The target was the NTF2 fold immunity protein domain-containing protein from Blastopirellula marina.

Target sequence: MSEADEAEIRAVLVSFFDAMGAWEADCKRLHYQIKNGEVAGDDKFERITAGFMEVFERFCVLTSKPPKRTFPPDNFVSYYPLRPTYGADLEKIEAVEIAGNKAIALTQTTPPLLQRYRYELQRGADGWRIKDNRKVLRTDGKFQAADL

Starting binder sequence: GKSVEEQMAELAVELQKEEGDISDEEEKEFYKMIKEPEMQKKFKKLVEDKNLTENEVLNNIVGELEEKYDSQ

Backbone model:
């Protein structure tokens, strides 16, 4: 029972990582298309938002509140990364803890940063989904909010 | 071996050059700047700030290098 749940959680996370990576690649492509004059830039954030929402709605717990990630971003440029930050080969699932309809997954990204994230998941009618409350482990050992 | 902050700074420069965003001259100067103790101290603070994603760390490192380059 919990072995099947763990396998599903791992599959959901891996698929989410790859879908987010594809979204990042689309954002980068759009950025350079605009920079090179190939596409108008006046609806850039609407297009980026739509792509993010497609991934979010596929994998995440949906509530009446919008996702925490905003467009345009308040204080950083994370939607066209210098290199991909998401991907099944870029973030490894190191542990999954399951308690009933809730789960926690701990991950680690690639060198040189080796960032450690904590995801919460919830099992609903249509399977396991990722909650919009990811955290990152600080150097002082405390977890801090780290939007998806 | 190289510290995390030095590895991240070298990665940032490599990626900027790959994208065509910096010249050969800027690239050479950025690699020299990375070795400076004051710059490594700034980059260490960036890599230790877990509020920042990897992309944000890389972009902030480039920003610090550009600021220093323009001030010289």
């Amino acid at each position: 029972m919990s072995e099947a749940d763990e396998a599903e959680i791992r599959a959901v996370l891996v698929s989410f990582f790859d879908a987010m990576g594809a979204w990042e690649a689309d954002c980068k492509r759009l950025h350079y298309q605009i920079k090179n004059g190939e596409v108008a830039g006046d609806d850039k954030f609407e297009r980026i938002t739509a792509g993010f929402m497609e991934v979010f709605e596929r994998f995440c717990v949906l509530t009446s509140k919008p996702p925490k990630r905003t467009f345009p971003p308040d204080n950083f440029v994370s939607y066209y990364p210098l290199r991909p930050t998401y991907g099944a080969d870029l973030e490894k699932i190191e542990a999954v803890e399951i308690a009933g309809n809730k789960a926690i997954a701990l991950t680690q990204t690639t060198p040189p940063l080796l960032q450690r994230y904590r995801y919460e998941l919830q099992r609903g009618a249509d399977g396991w989904r990722i909650k919009d409350n990811r955290k990152v482990l600080r150097t002082d050992g405390k977890f801090q909010a780290a939007d998806l | 071996g190289k510290s995390v902050e030095e590895q991240m700074a070298e990665l940032a420069v490599e990626l900027q050059k790959e994208e065509g965003d910096i010249s050969d001259e800027e690239e050479k100067e950025f690699y020299k700047m990375i070795k400076e103790p004051e710059m490594q101290k700034k980059f260490k603070k960036l890599v230790e700030d877990k509020n920042l994603t990897e992309n944000e760390v890389l972009n902030n490192i480039v920003g610090e290098l550009e600021e220093k380059y323009d001030s010289q």

All structures and outcomes described here were computed, and none was measured experimentally.

The first variant, p.Asn59Glu, came out behind the starting design in the prediction. Asn59, in binder helix 4, had only grazed target Val77 and Leu82, and with glutamate the binder could not be placed reliably. A charge was probably unwelcome beside these hydrophobic side chains.

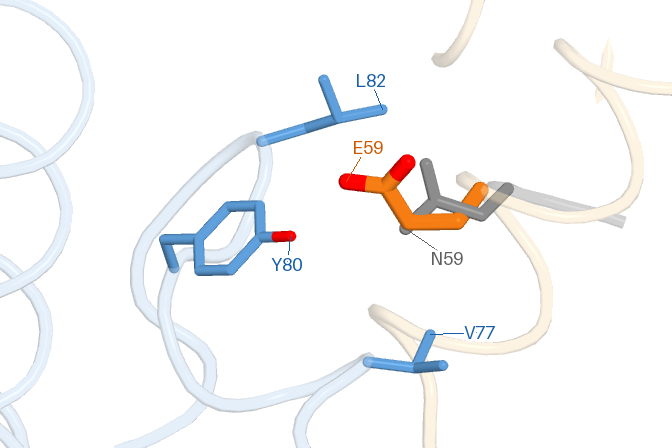
Binder p.Asn59Glu is shown with target Val77, Tyr80 and Leu82, with the old side chain gray, the new one orange and the target residues blue. Dashes in these pictures mark polar contacts in a single prediction; the text goes by what most predictions agree on, which may be fewer bonds.

With p.Met8Val, the modelled interface deteriorated. Met8 in binder helix 1 had rested against target Pro112 and Leu113, whereas the variant had no dependable pose. Valine is shorter and, being beta-branched, less suited to a helix, so it may have failed to reach this patch. The starting design remained the current lead.

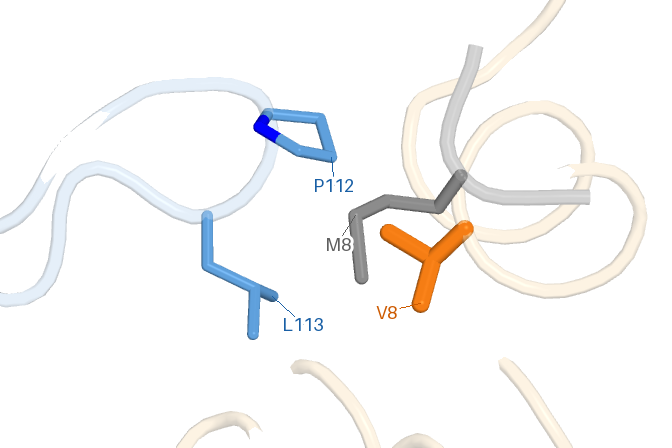
Binder p.Met8Val is shown beside target Pro112 and Leu113.

The substitution p.Gln16Phe improved predicted binding. In binder helix 1, Gln16 had made only glancing contact with target Leu82, while phenylalanine packed against it. Covering the leucine with a nonpolar ring plausibly outweighed the loss of contact between binder Glu56 and target Phe76. This variant became the current lead.

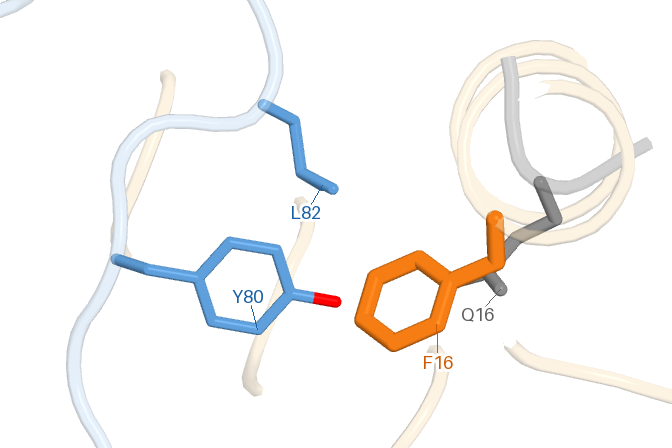
Binder p.Gln16Phe is shown with target Tyr80 and Leu82.

Next, p.Leu52Arg was computed to be unfavorable and was not kept. Leu52, in the binder loop between helices 3 and 4, had lightly touched target Asn75 and Gln115 in the current lead. The arginine variant yielded no trustworthy pose, and those faint contacts did not explain why.

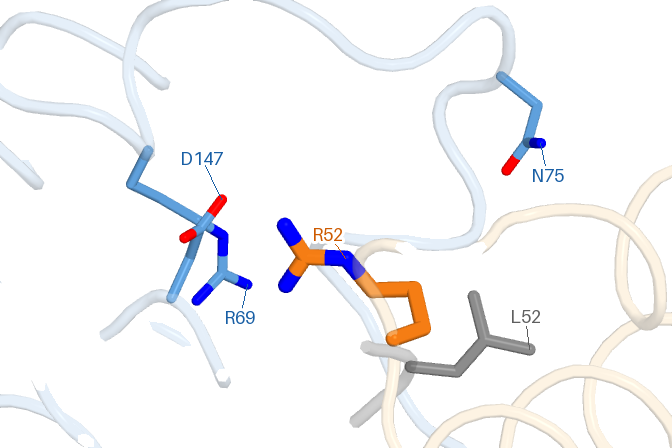
Binder p.Leu52Arg is shown with target Arg69, Asn75 and Asp147.

With p.Asn59Phe, the modelled interface improved. The binder's asparagine had skimmed target Ser78, Tyr80 and Leu82, and the phenylalanine settled against Val77 and Leu82. Together with the glutamate result, this suggested a surface that prefers a large nonpolar partner. Phe59 joined Phe16 in the current lead.

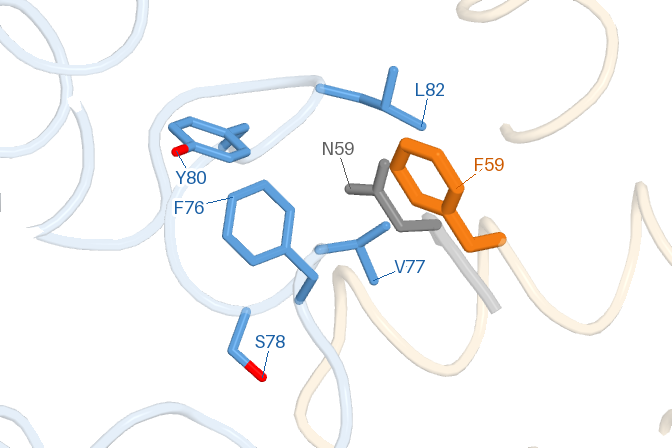
Binder p.Asn59Phe is shown among target Phe76, Val77, Ser78, Tyr80 and Leu82.

The loop substitution p.Asn51Thr was expected to hurt. Binder Asn51 had hydrogen-bonded to target Gln144; threonine merely leaned on it, and the backbone hydrogen bond from binder Lys50 to Gln144 also disappeared. Binder Leu52 gained a backbone hydrogen bond to target Gln115, and binder Phe59 reached target Tyr80, but these apparently did not compensate. The current lead was retained.

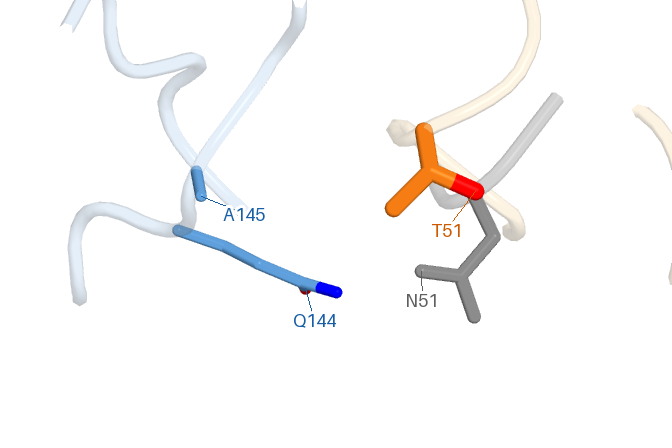
Binder p.Asn51Thr is shown next to target Gln144 and Ala145.

Predicted binding was sharply reduced by p.Phe59Ile. Where the binder's ring had covered target Val77 and Leu82, isoleucine scarcely reached Leu82. Binder Glu19 also lost its contact with Leu82, and hydrogen bonds vanished from the binder Lys50 backbone to target Gln144 and from binder Asn55 to the target Val77 backbone. Hydrophobicity alone seemed insufficient without the ring's reach and shape, and Phe59 stayed.

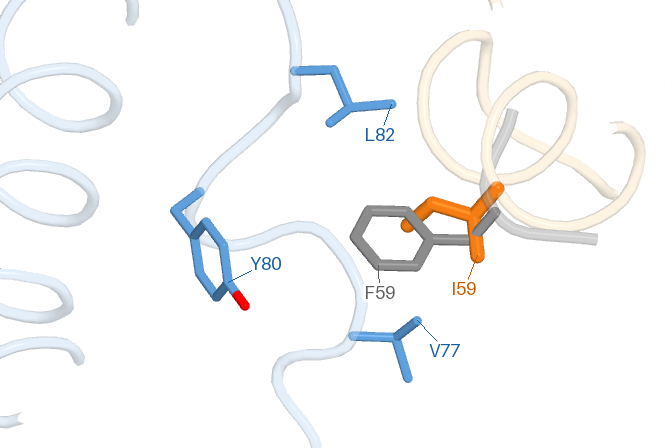
Binder p.Phe59Ile is shown with target Val77, Tyr80 and Leu82.

The variant p.Val4Ile + p.Glu29Lys + p.Val47Ile came out far behind in the prediction and was dropped. In binder helix 1, Val4 had packed against target Leu113, while Ile4 only brushed Pro112 and Leu113. Binder position 47, in helix 3, met Leu113 with either side chain, and position 29, in helix 2, had no persistent target contact with either charge. Extra bulk may have fitted poorly around Leu113, but no single substitution could be blamed.

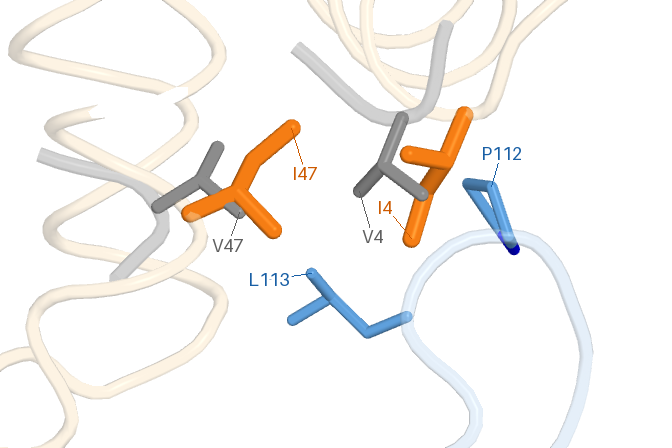
Binder p.Val4Ile + p.Val47Ile is shown with target Pro112 and Leu113.

With p.Leu58Phe, the modelled interface deteriorated severely. Leu58 in binder helix 4 had sat against target Leu82, and the variant could not be positioned with confidence. Although phenylalanine had suited other positions facing Leu82, this one probably lacked room for a ring. Leucine was kept.

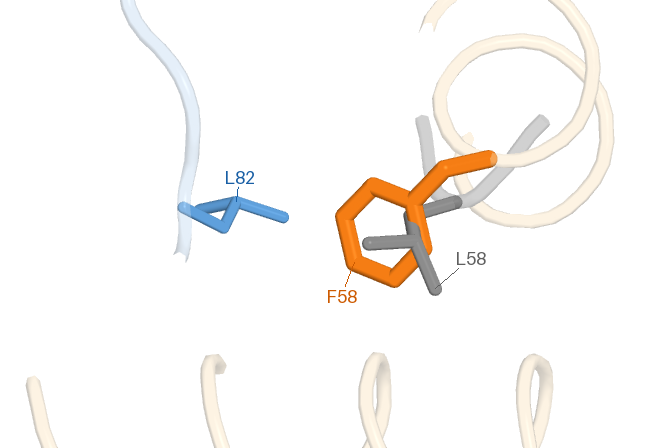
Binder p.Leu58Phe is shown near target Leu82, with the variant superimposed on the earlier design's pose.

The charge reversal p.Glu19Lys was computed to be strongly unfavorable and was discarded. Glu19 in binder helix 1 had formed a salt bridge with target Lys28, hydrogen-bonded to Tyr32 and touched Leu82. Lysine preserved only the Leu82 contact. The likely cost was the loss of both polar partners, compounded by bringing a positive charge near Lys28.

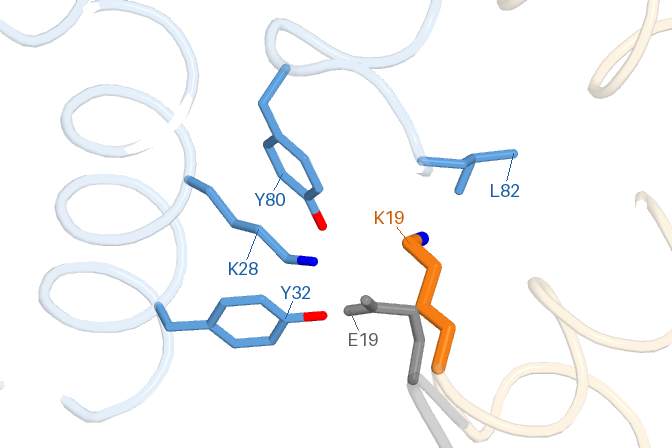
Binder p.Glu19Lys is shown with target Lys28, Tyr32, Tyr80 and Leu82.

The variant p.Asp21Leu + p.Asn51Thr + p.Leu52Arg came out ahead in the prediction and became the current lead. In the loop after binder helix 1, Asp21 had grazed target Lys35, and leucine made similarly light contact with Tyr32, Lys35, Tyr80 and Leu82. Binder Thr51 traded the hydrogen bond to target Gln144 for packing against Arg138 and Gln144. Binder Arg52 bonded through its backbone to target Gln115, where Leu52 had lacked a stable contact.

Nearby, the backbones of binder Glu48 and Asp49 gained hydrogen bonds to target Thr139, and binder Lys50 gained one to the target Leu113 backbone. Lys50 left target Val136 and Arg138, and binder Glu19 left target Leu82. Since p.Asn51Thr and p.Leu52Arg had each been unfavorable alone on earlier leads, the benefit may have come from a joint resettling of the loop, though the contribution of p.Asp21Leu was never isolated.

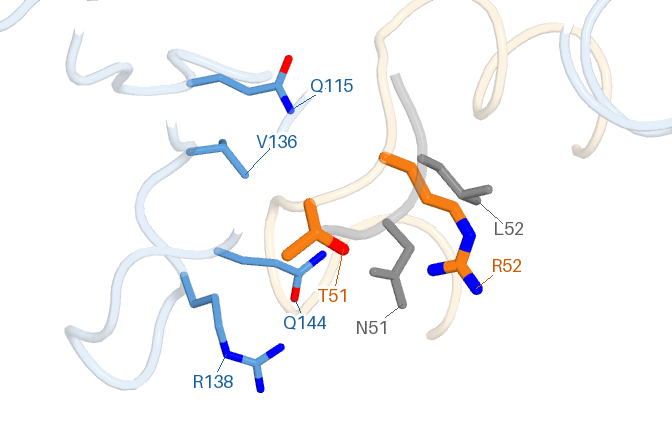
Binder p.Asn51Thr + p.Leu52Arg is shown with target Gln115, Val136, Arg138 and Gln144, with the old binder superimposed on the new pose.

Predicted binding was greatly reduced by p.Lys50Met + p.Arg52Ser + p.Asn55Trp, which was set aside. Binder Lys50 had hydrogen-bonded to the target Leu113 backbone and lain against Thr139, while its backbone and that of binder Arg52 held target Gln115. Asn55 in binder helix 4 had bonded to the backbones of target Tyr80 and Leu82 and rested on Pro81. No reliable pose emerged for the variant. Methionine cannot replace lysine as a hydrogen-bond donor, and tryptophan would hardly fit like a small amide, so either could have contributed, as could the serine.

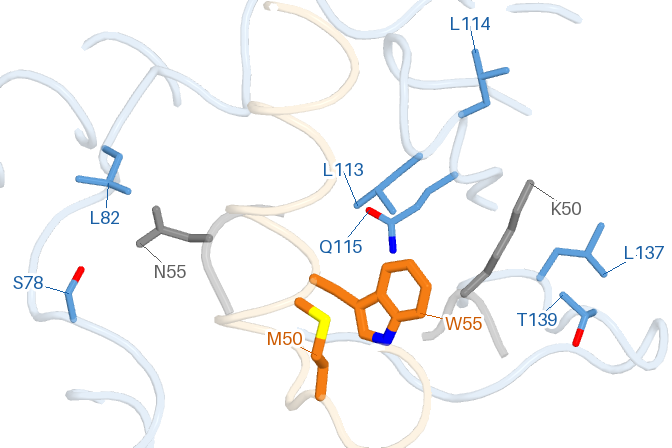
Binder p.Lys50Met + p.Asn55Trp is overlaid on the earlier design's pose, with target Ser78, Leu82, Leu113, Leu114, Gln115, Leu137 and Thr139.

The substitution p.Glu56Asp was expected to hurt and was not adopted. Glu56 in binder helix 4 had no lasting target contact, and aspartate only skimmed target Ser78. Binder Asp49 lost its backbone bond to target Thr139, and binder Lys50 lost its hold on Thr139 and the Leu113 backbone. New packing of binder Lys50 on target Arg138 and binder Glu54 on target Leu113 apparently did not make up for this, suggesting an indirect cost through the loop.

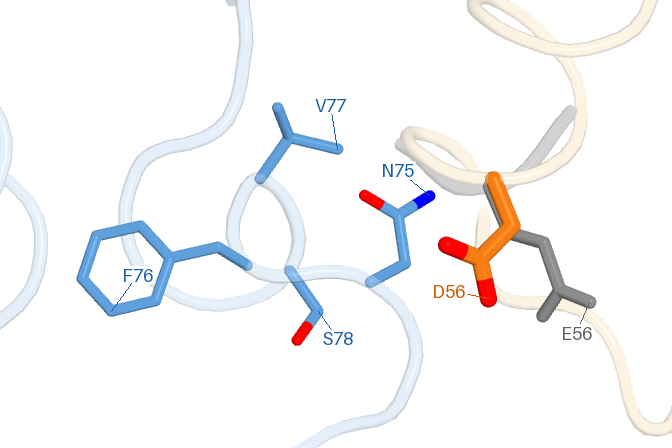
Binder p.Glu56Asp is shown with target Asn75, Phe76, Val77 and Ser78.

With p.Val47Tyr, the modelled interface deteriorated markedly. Both side chains at this binder helix 3 position contacted target Leu113, but binder Glu54 stopped packing against target Arg83. The larger ring may have nudged the helices, although the contacts did not account for so large an effect. Valine stayed.

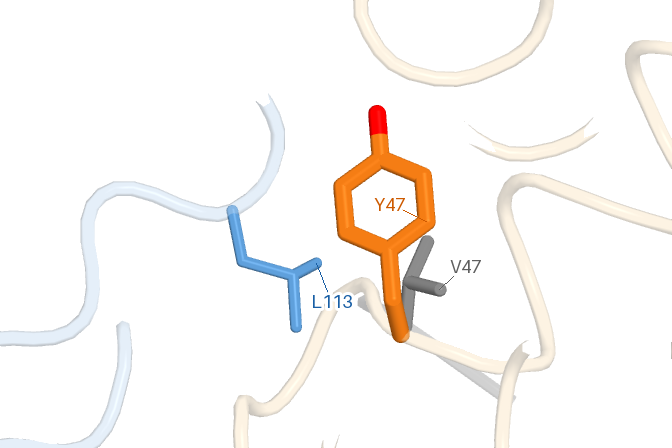
Binder p.Val47Tyr is shown beside target Leu113.

The combination p.Met8Leu + p.Val47Ile + p.Arg52Lys was computed to be highly unfavorable and was not carried forward. Binder Leu8 still met target Pro112 and Leu113, and binder Lys52 kept the backbone bond to target Gln115, but Ile47 barely reached the target Leu113 that valine had packed against. Binder Leu11 and Glu54 gained contacts with target Pro112 and Leu113, respectively. Meanwhile, binder Asp49 and Lys50 lost their bonds to the target Thr139 and Leu113 backbones, and binder Thr51 left target Arg138. These conservative substitutions together seemed to loosen the loop, with their separate shares unresolved.

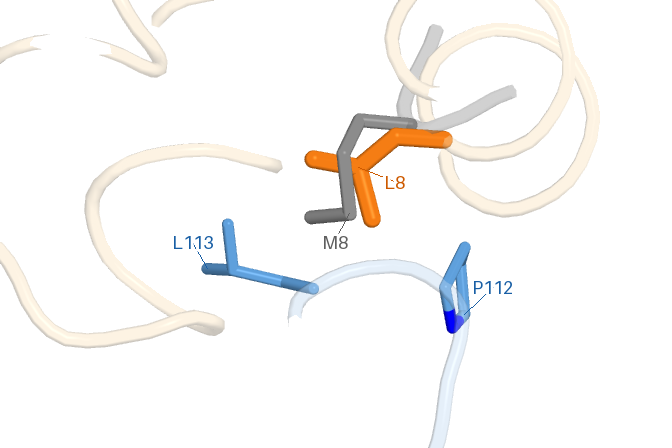
Binder p.Met8Leu is shown with target Pro112 and Leu113.

Tried on the current lead with its altered loops, p.Phe59Ile came out behind in the prediction. Binder Phe59 had lain against target Leu82, whereas isoleucine met Phe76 and Val77. Binder Lys50 gained contact with target Arg138, and binder Glu54 with target Leu113, but binder Asp49, Lys50 and Thr51 lost the same contacts as in the preceding variant. In both backgrounds isoleucine gave up close packing on Leu82, which supported the inference that covering it mattered.

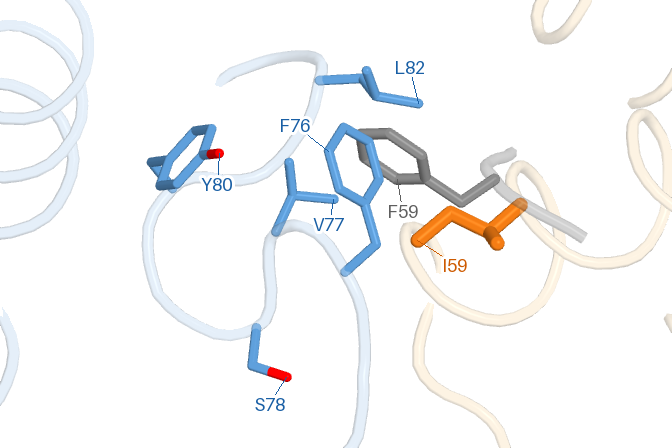
Binder p.Phe59Ile is shown among target Phe76, Val77, Ser78, Tyr80 and Leu82.

The best design overall carried p.Gln16Phe + p.Asp21Leu + p.Asn51Thr + p.Leu52Arg + p.Asn59Phe. It came out far ahead of the starting design in the prediction, with a confidently modelled interface.

Final binder sequence: GKSVEEQMAELAVELFKEEGLISDEEEKEFYKMIKEPEMQKKFKKLVEDKTRTENEVLFNIVGELEEKYDSQ

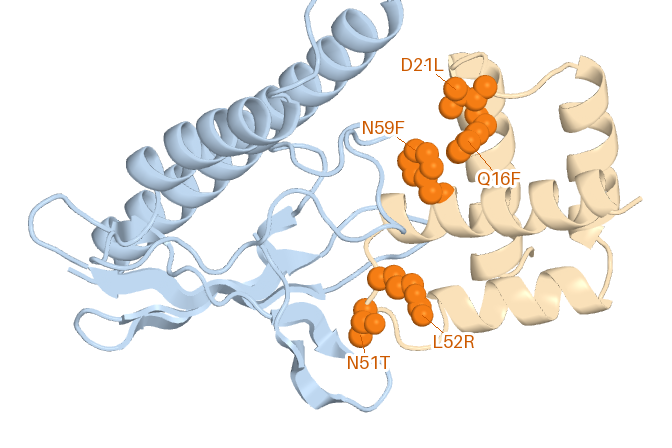
The whole final complex is shown with the target pale blue, the binder pale orange and the side chains that differ from the start as orange spheres.

The predictions favored a binder that surrounded target Leu82 with nonpolar side chains: phenylalanine at binder positions 16 and 59, and leucine at 58 and at the unvaried position 15. At target Pro112 and Leu113, they favored keeping binder Val4, Met8 and Val47, although position 4 was never changed alone.

Among polar contacts, the predictions favored an acid at binder position 19, facing target Lys28 and Tyr32. The best model also retained a salt bridge from binder Glu54 to target Arg83, and the small amide of binder Asn55 against the target Tyr80 and Leu82 backbones; neither was tested in isolation. Binder loop residues 48 to 52 did best with Lys50, Thr51 and Arg52, in the company of Leu21, making hydrogen bonds to target Leu113, Gln115 and Thr139, largely through the binder backbone.

On the binder, the predictions argued against lysine at 19, glutamate or isoleucine at 59, aromatic rings at 47 or 58, valine at 8 and aspartate at 56. They also favored judging loop substitutions in combination, since Thr51 and Arg52 each fell behind when introduced alone.